Designing a minibinder against a Psychroflexus DUF4286 protein

An exposed beta strand poses a double chemical problem: its backbone needs hydrogen-bond partners in the proper geometry, while the side chains around it form a patchwork of oily, polar and charged groups. Here a 92-residue minibinder meets such a site on a DUF4286 domain-containing protein from Psychroflexus. Every structure and effect described comes from computational prediction, and none is measured.

Target sequence: MMFIYNITMQVEASVHQDWYNWVNTSFIPEMLSTKKFTKAVLSEVLQDENQDSFTYSVQFFVPTETHLEAYKQAYASKIEAKISLFKTRVVSFSSTLKIIDQH

Starting binder: GKEELEKKINEIIRELFKGIIKVLREVRKNKNPTDEIFKKLKEKLEKIIKKAKEKLEEVIKKSGKKIYIEIEFPVRYGEYVIFMELEVKVNN

Predicted complex (target, then binder):
Amino acid sequence: MMFIYNITMQVEASVHQDWYNWVNTSFIPEMLSTKKFTKAVLSEVLQDENQDSFTYSVQFFVPTETHLEAYKQAYASKIEAKISLFKTRVVSFSSTLKIIDQH
Amino acid sequence: GKEELEKKINEIIRELFKGIIKVLREVRKNKNPTDEIFKKLKEKLEKIIKKAKEKLEEVIKKSGKKIYIEIEFPVRYGEYVIFMELEVKVNN
């Protein structure tokens, strides 16, 4: 069973280029360096036209619940706090899907 | 069957995320975060999560299956962080 730790970020157009560079060259590499995630996928969430912001989803694949708990205990507050570099120009939420399938 | 149930659950979760994104877009328009804006944000998110929980409980109960869903929603707005959680457990 695979878990996904997803972080959705809504990025104001005024900081989009800086954010895009930062998320790819700093944030994602730092998350992966914890060795709690096996890969990351950055996706843009398509929105209505004439928007002053962009919405992205960064999905981090987690092999076990223990890996996710270790990430949350040791790294999450420090690494994810760096999103606040962009103050209110970037707002975010994260989510974890944990589904117990009955097949 | 299982695929039909999974599609219904995923649809409800997708609608939940869309709702959260819309609320965050509206709140971001307030350039000066205050305790009052933060409180209103929390109230709106709680309502959206409650509705999603009710829909999930109904769909899972009708399925006749034992399913547990837990989703944590740390929401960041400036220096404010709201920890929200959706937990659904259905035993038949």

The binder faces the target mainly with its first helix and first strand. Each mutant is made by editing the running best, initially the starting binder.

Does the I20G/E70Q mutant gain or lose affinity? It is predicted to lose affinity. Binder Ile20 originally rests against target Phe93, while Glu70 only grazes target Thr96 and Lys98. The mutant cannot be placed reliably. Glycine may remove hydrophobic cover and loosen the helix, but the edits are not separated.

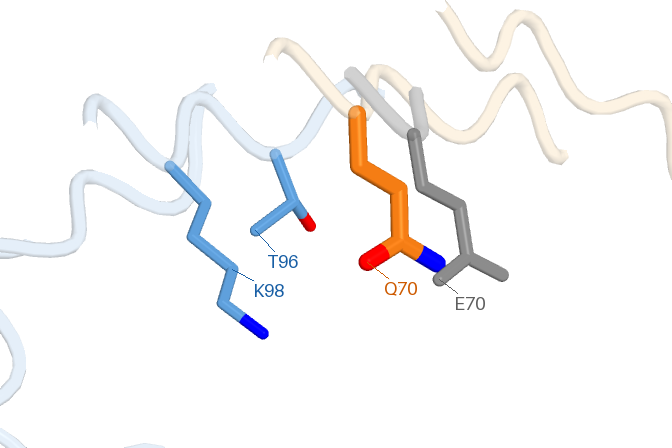
E70Q beside target Thr96 and Lys98, with the old side chain gray, the new one orange and target residues blue. Only one of the repeated predictions is pictured each time, with dashes for its possible hydrogen bonds; only those that persist from model to model count as bonds in the text.

Should R25S/E70V go into affinity maturation? It is optional, as predicted binding seems unaffected, and it is not kept. Binder Ser25 gives up arginine's hydrogen bond to target Gln47 but still bonds to target Gln10, which may suffice. Binder Val70 stays as marginal as the glutamate it replaces.

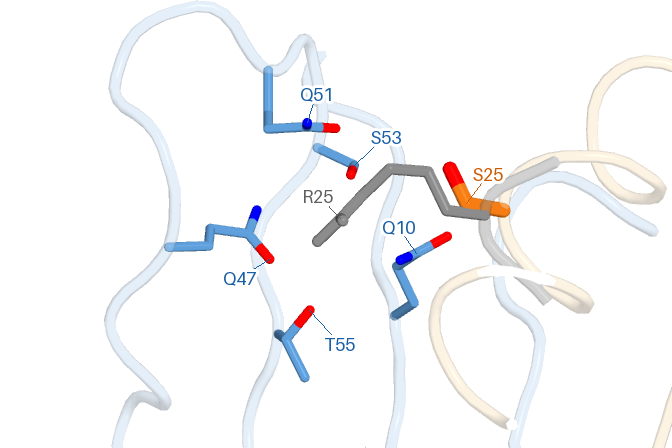
R25S near target Gln10 and Gln47.

Does K2P/L24N/R25W/E72P give better affinity than the running best? No, predicted affinity is poorer, with no dependable pose. Beforehand, binder Lys2 meets target His103, Leu24 covers target Val91 and Phe93, Arg25 bonds to target Gln47, and Glu72 pairs with target Lys72. Proline in a strand and polar asparagine on an oily patch are both plausible liabilities.

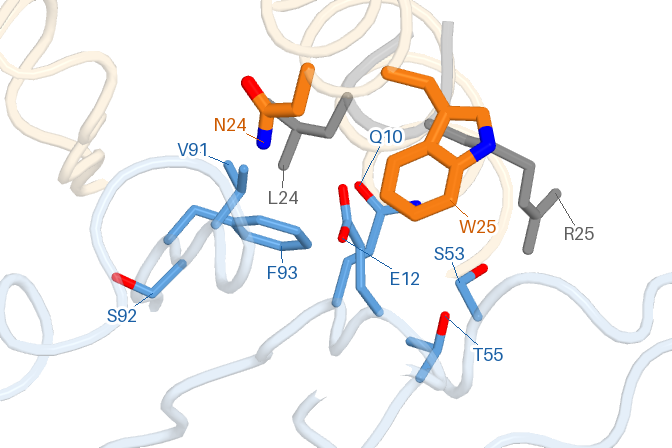
L24N/R25W near target Gln10, Val91 and Phe93.

After Y68H/R76L, does binding go down? Yes, predicted binding falls. Binder Tyr68 starts against target Ile100, and Arg76 hydrogen-bonds to target Ser84 and the backbone of target Glu80. Leucine's side chain cannot make those bonds, a possible cause, though the mutant's own contacts are uncertain.

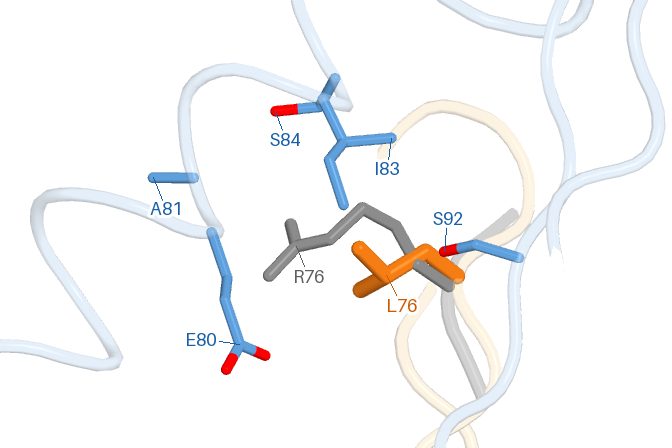
R76L among target Glu80, Ile83 and Ser84.

Is affinity gained or lost with L24K/R25Y/Y68R/V75F? The prediction is a loss, and no trustworthy arrangement emerges. Charges replace binder side chains that cover target Val91, Phe93 and Ile100, while rings replace those beside target Gln10 and Phe93. Either buried charge or crowding could be responsible.

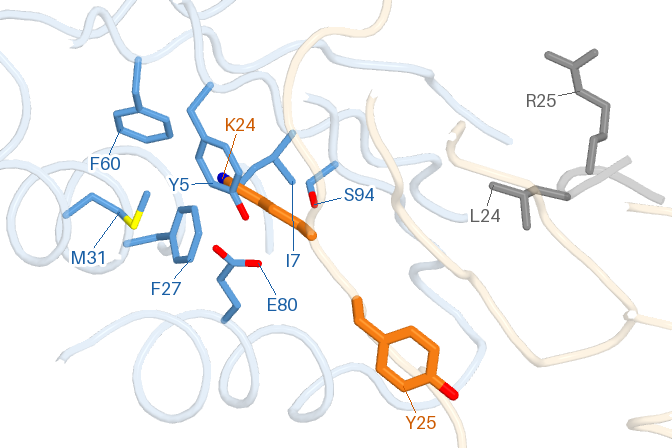
L24K/R25Y laid onto the earlier design's pose, with target residues including Tyr5, Phe27 and Ser94.

Does R25K/P74T belong in affinity maturation? Yes, it seems to boost predicted binding greatly, and it becomes the running best. Binder Lys25 preserves the contacts with target Gln10 and Gln47, and Thr74 keeps the backbone bond to target Ser94. Farther along, binder Lys66 gains a backbone bond to target Gln102, and Ile69 settles against target Ile99. Removing proline may let the strands pair more regularly, although neither edit is tested alone.

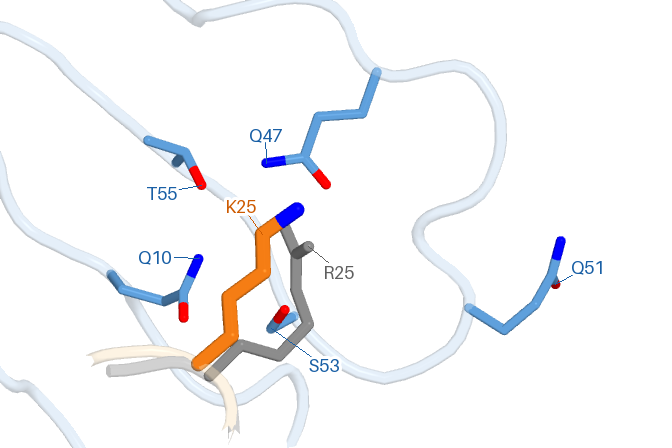
R25K near target Gln10 and Gln47.

Does I20F/L24F/G78A/F83E improve on the running best's affinity? Yes, predicted affinity is better, and all these edits carry forward. Binder Phe20 stays on target Phe93, while Phe24 retains leucine's contacts with target Val91 and Phe93 and also reaches target Gln10 and Ser92. Binder position 78 remains peripheral, and 83 has no lasting target contact. Broader aromatic packing is therefore a reasonable, unproven explanation.

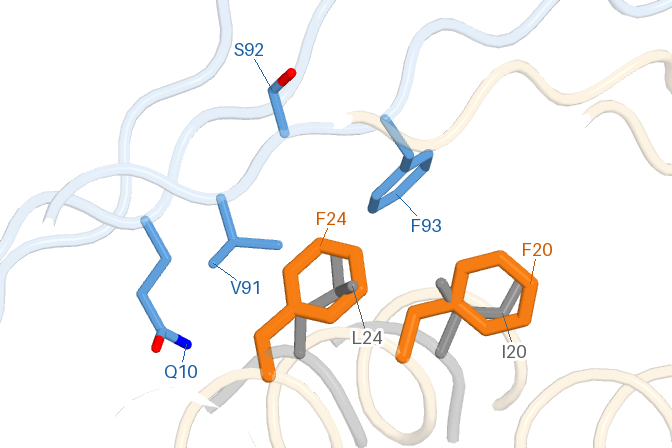
I20F/L24F with target Gln10, Val91, Ser92 and Phe93.

Does binding drop after R28A/P33E/Y68W/E72P? Yes, it is predicted to drop sharply. Binder Ala28 loses arginine's salt bridge to target Glu12 and hydrogen bonds to target Gln10 and Ser53. Binder positions 33 and 68 let go of target Thr88 and Ile100, respectively. Binder Pro72, lacking both charge and an amide hydrogen, forfeits the salt bridge to target Lys72 and the backbone bond to target Thr96. Any of these losses could matter.

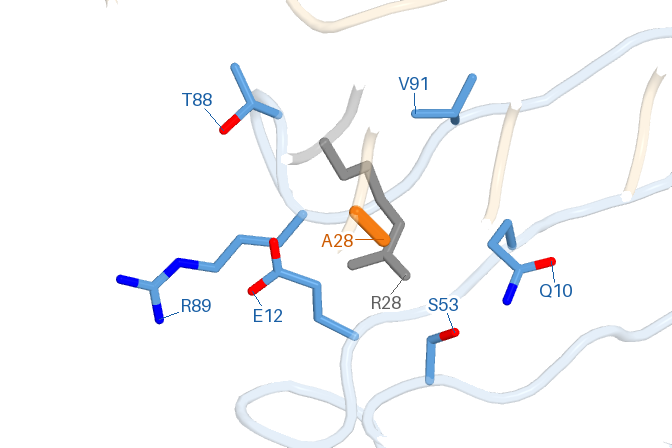
R28A near target Gln10, Glu12 and Ser53.

Does the P33A/L41F mutant gain or lose affinity? It gains predicted affinity and becomes the running best. Binder Ala33 touches target Thr88 less than proline does, but nearby binder Lys31 gains a backbone hydrogen bond to that threonine. Phe41, in the binder's second helix, just reaches target Val91. A relaxed loop or better internal packing might help, but these small contact changes do not settle it.

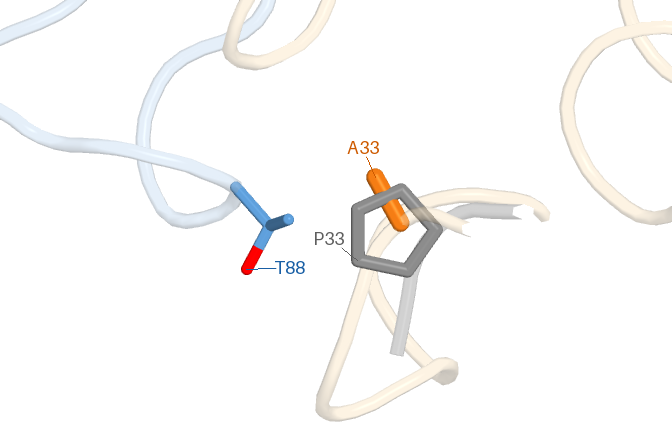
P33A beside target Thr88.

Should Y77L/E79D advance to affinity maturation? No, it seems to undermine predicted binding severely. Binder Tyr77 spans target Thr88 and Val91, whereas leucine reaches only the threonine. Asp79, in the adjoining binder loop, comes within grazing distance of target Ser84. Losing the ring's broad surface may be the greater cost.

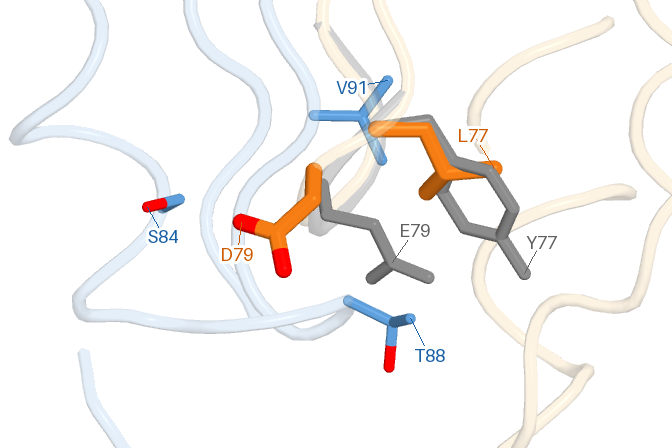
Y77L/E79D with target Ser84, Thr88 and Val91.

Is affinity better with F20Y/Y68W/V75L/R76L than with the running best? No, it is predicted to be far poorer, and the binder's placement becomes uncertain. Beforehand, binder Phe20 lies on target Phe93, Val75 brushes that ring, Tyr68 meets target Ile100, and Arg76 leans on target Glu80. Added bulk or lost polar character might spoil the fit.

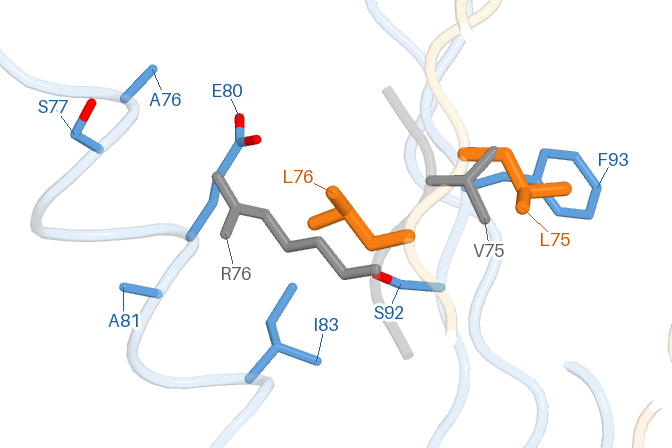
V75L/R76L near target Glu80, Ser92 and Phe93.

After F73Y/Y77L, does binding weaken? Yes, modelled binding weakens greatly. Binder Tyr73 keeps phenylalanine's contact with target Ser95 but leaves target Phe93, and Leu77 again misses target Val91. Binder Arg28 also loses its salt bridge. Both edits reduce hydrophobic coverage, so either could contribute.

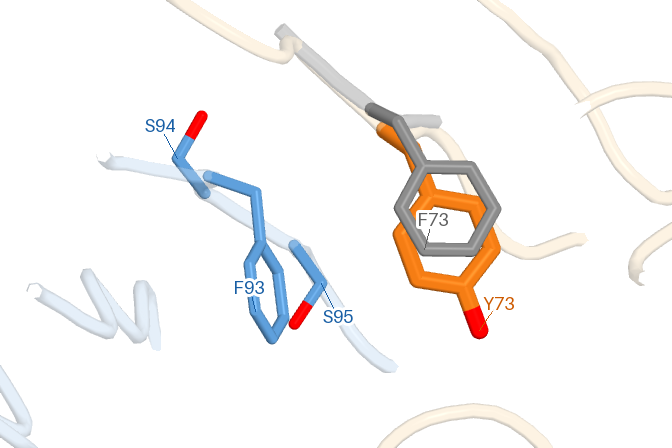
F73Y beside target Phe93, Ser94 and Ser95.

Which way does affinity move with E6R/F73Y? Predicted affinity falls steeply. Binder position 6, in the first helix, has no persistent target contact with either side chain, while Tyr73 again loses target Phe93. The recurrence suggests that a hydroxyl is poorly accommodated here, although the charge reversal could act indirectly.

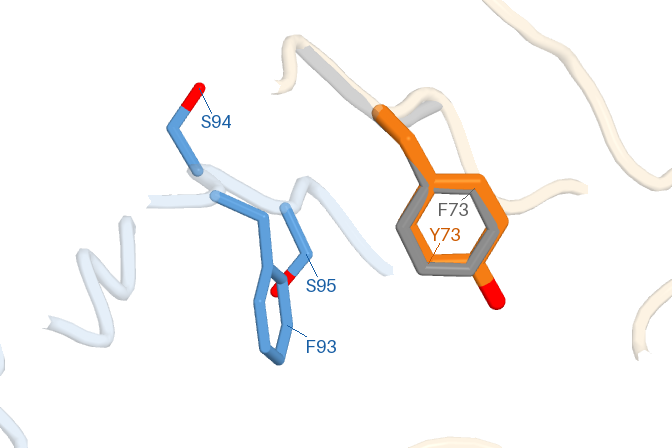
F73Y with target Phe93 and Ser95.

Is F17E/E79D worth taking into affinity maturation? It is optional, since computed binding hardly changes, and the running best stands. Binder Glu17 still lies against target Phe93, perhaps through its methylene groups, and Asp79 gains a hydrogen bond to target Ser84. This tolerance points toward Y77L as the liability in Y77L/E79D. Binder Phe73 also slips off target Phe93 here, so that lost contact alone cannot explain the F73Y mutants.

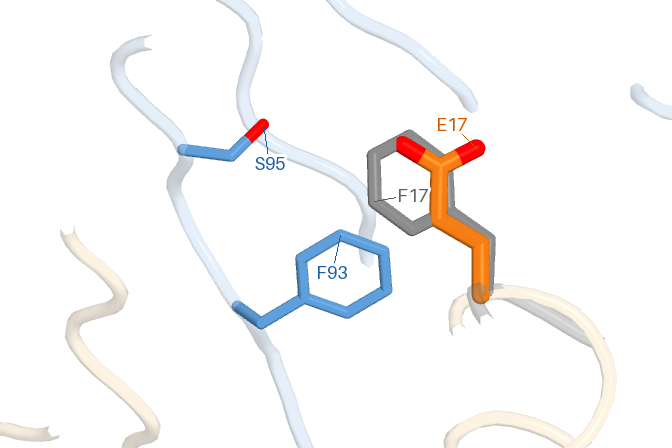
F17E near target Phe93 and Ser95.

Does F24W/F73M bind better than the running best? No, its predicted affinity is much poorer. Binder Trp24 picks up target Ser53 but abandons target Ser92 and Phe93, while Met73 only skims the strand that phenylalanine covers. Hydrogen bonds from the binder helix to target Gln10 disappear too. Shape seems to matter here beyond hydrophobicity alone.

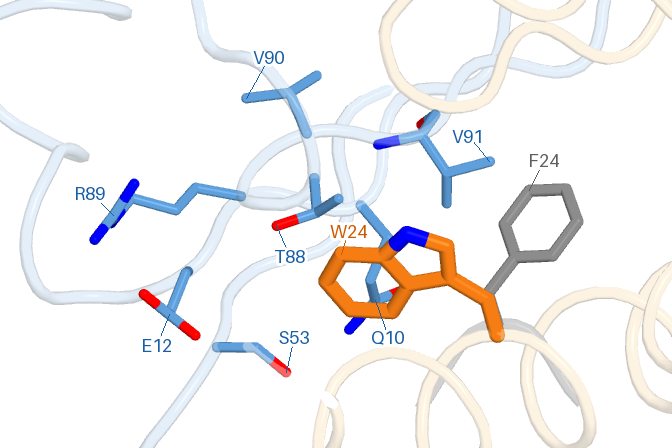
F24W among target Gln10, Ser53 and Val91.

Does binding decline with I69A/E70N/R76Y/A78E? Yes, a large decline is predicted. Binder Ala69 scarcely reaches target Ile99, and Asn70 keeps the backbone bond to target Lys98 but loses the salt bridge. Binder Tyr76 hydrogen-bonds to target Glu80 yet loses backbone pairing with target Ser92, and Glu78 gives up alanine's faint contacts. The damage may be spread along the strand.

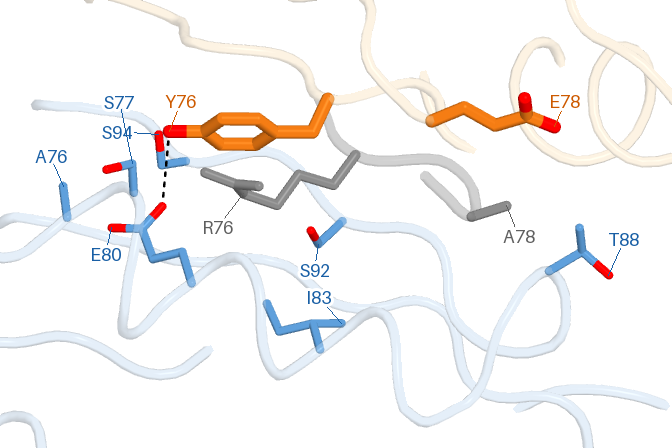
R76Y/A78E near target Glu80, Thr88 and Ser92.

Does E70N/I71T gain or lose affinity? It loses predicted affinity. Binder Asn70 now releases target Lys98 altogether, and Thr71 lacks isoleucine's packing against target Leu97. Neighboring contacts with target Thr96, Ile99 and Ile100 also go, suggesting that this stretch of strand loosens when its charge pairing and hydrophobic support are removed together.

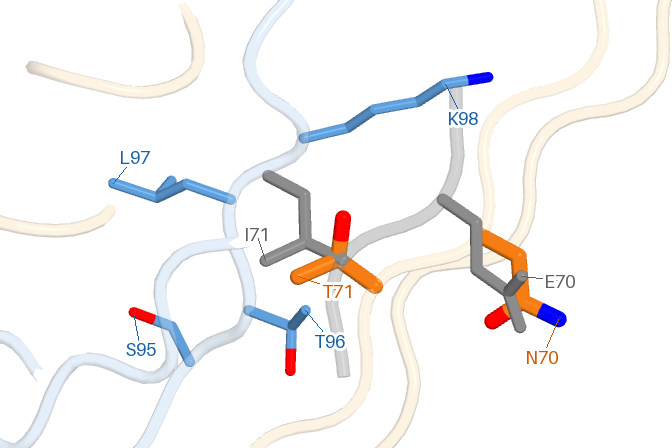
E70N/I71T with target Thr96, Leu97 and Lys98.

Should F17E/K18H enter affinity maturation? It is optional, with predicted binding about level, and it is not carried forward. Binder Glu17 again takes over phenylalanine's contact with target Phe93, and neither lysine nor histidine at binder position 18 engages the target steadily. This turn of the helix appears tolerant.

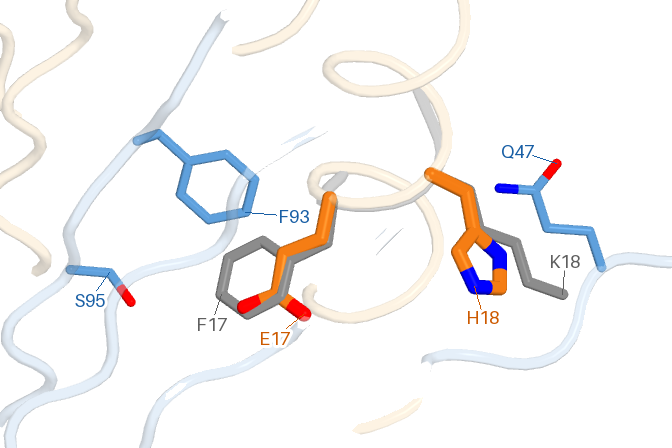
F17E/K18H near target Gln47, Phe93 and Ser95.

Does I69Y/T74E offer better affinity than the running best? No, poorer affinity is predicted. Binder Tyr69 keeps target Ile99 and adds target Leu97, which binder Ile13 loses. Binder Glu74 retains the backbone bond to target Ser94 but brings negative charge close to target Glu80. Repulsion is a plausible cause, though the altered packing may share the blame.

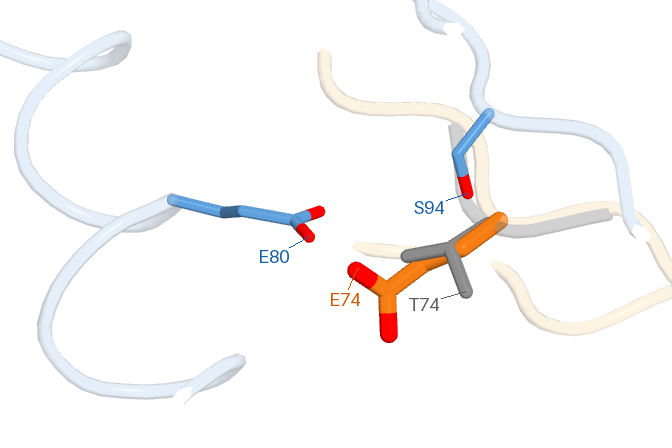
T74E beside target Glu80 and Ser94.

The overall best is the design reached with P33A/L41F, which also carries R25K/P74T and I20F/L24F/G78A/F83E. Its predicted binding is far better than the starting binder's, and its interface is modelled with confidence.

Final binder: GKEELEKKINEIIRELFKGFIKVFKEVRKNKNATDEIFKKFKEKLEKIIKKAKEKLEEVIKKSGKKIYIEIEFTVRYAEYVIEMELEVKVNN

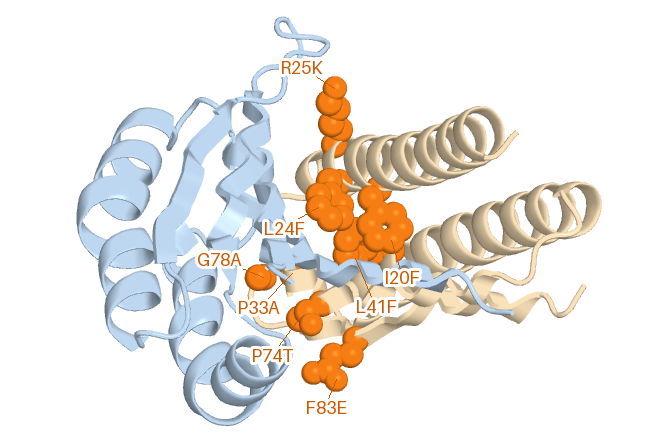
The whole final complex, with the target pale blue, the binder pale orange and side chains that differ from the start as orange spheres.

The predictions favor a binder that extends the target's sheet, with binder residues 66, 68, 70, 72, 74 and 76 pairing through their backbones from target Gln102 back to Ser92. Along that stretch, they favor binder Glu70 and Glu72 opposite target Lys98 and Lys72, and binder Arg76 beside target Glu80. Binder Tyr68, Ile69 and Ile71 supply hydrophobic cover for target Ile100, Ile99 and Leu97.

They also favor well-fitted aromatic rings over target Val91 and Phe93, supplied by binder Phe20, Phe24, Phe73 and Tyr77, with binder Arg28 tying the helix to target Gln10, Glu12 and Ser53. Binder positions 17, 18 and 79 seem more forgiving, and 25 accepts arginine, lysine or serine. Because the edits come in groups, the cautions remain inferences: avoid proline in the binder's pairing strand, negative charge at 74, tyrosine or methionine at 73, leucine at 76 or 77, and small or polar replacements at 20, 24, 69 and 71.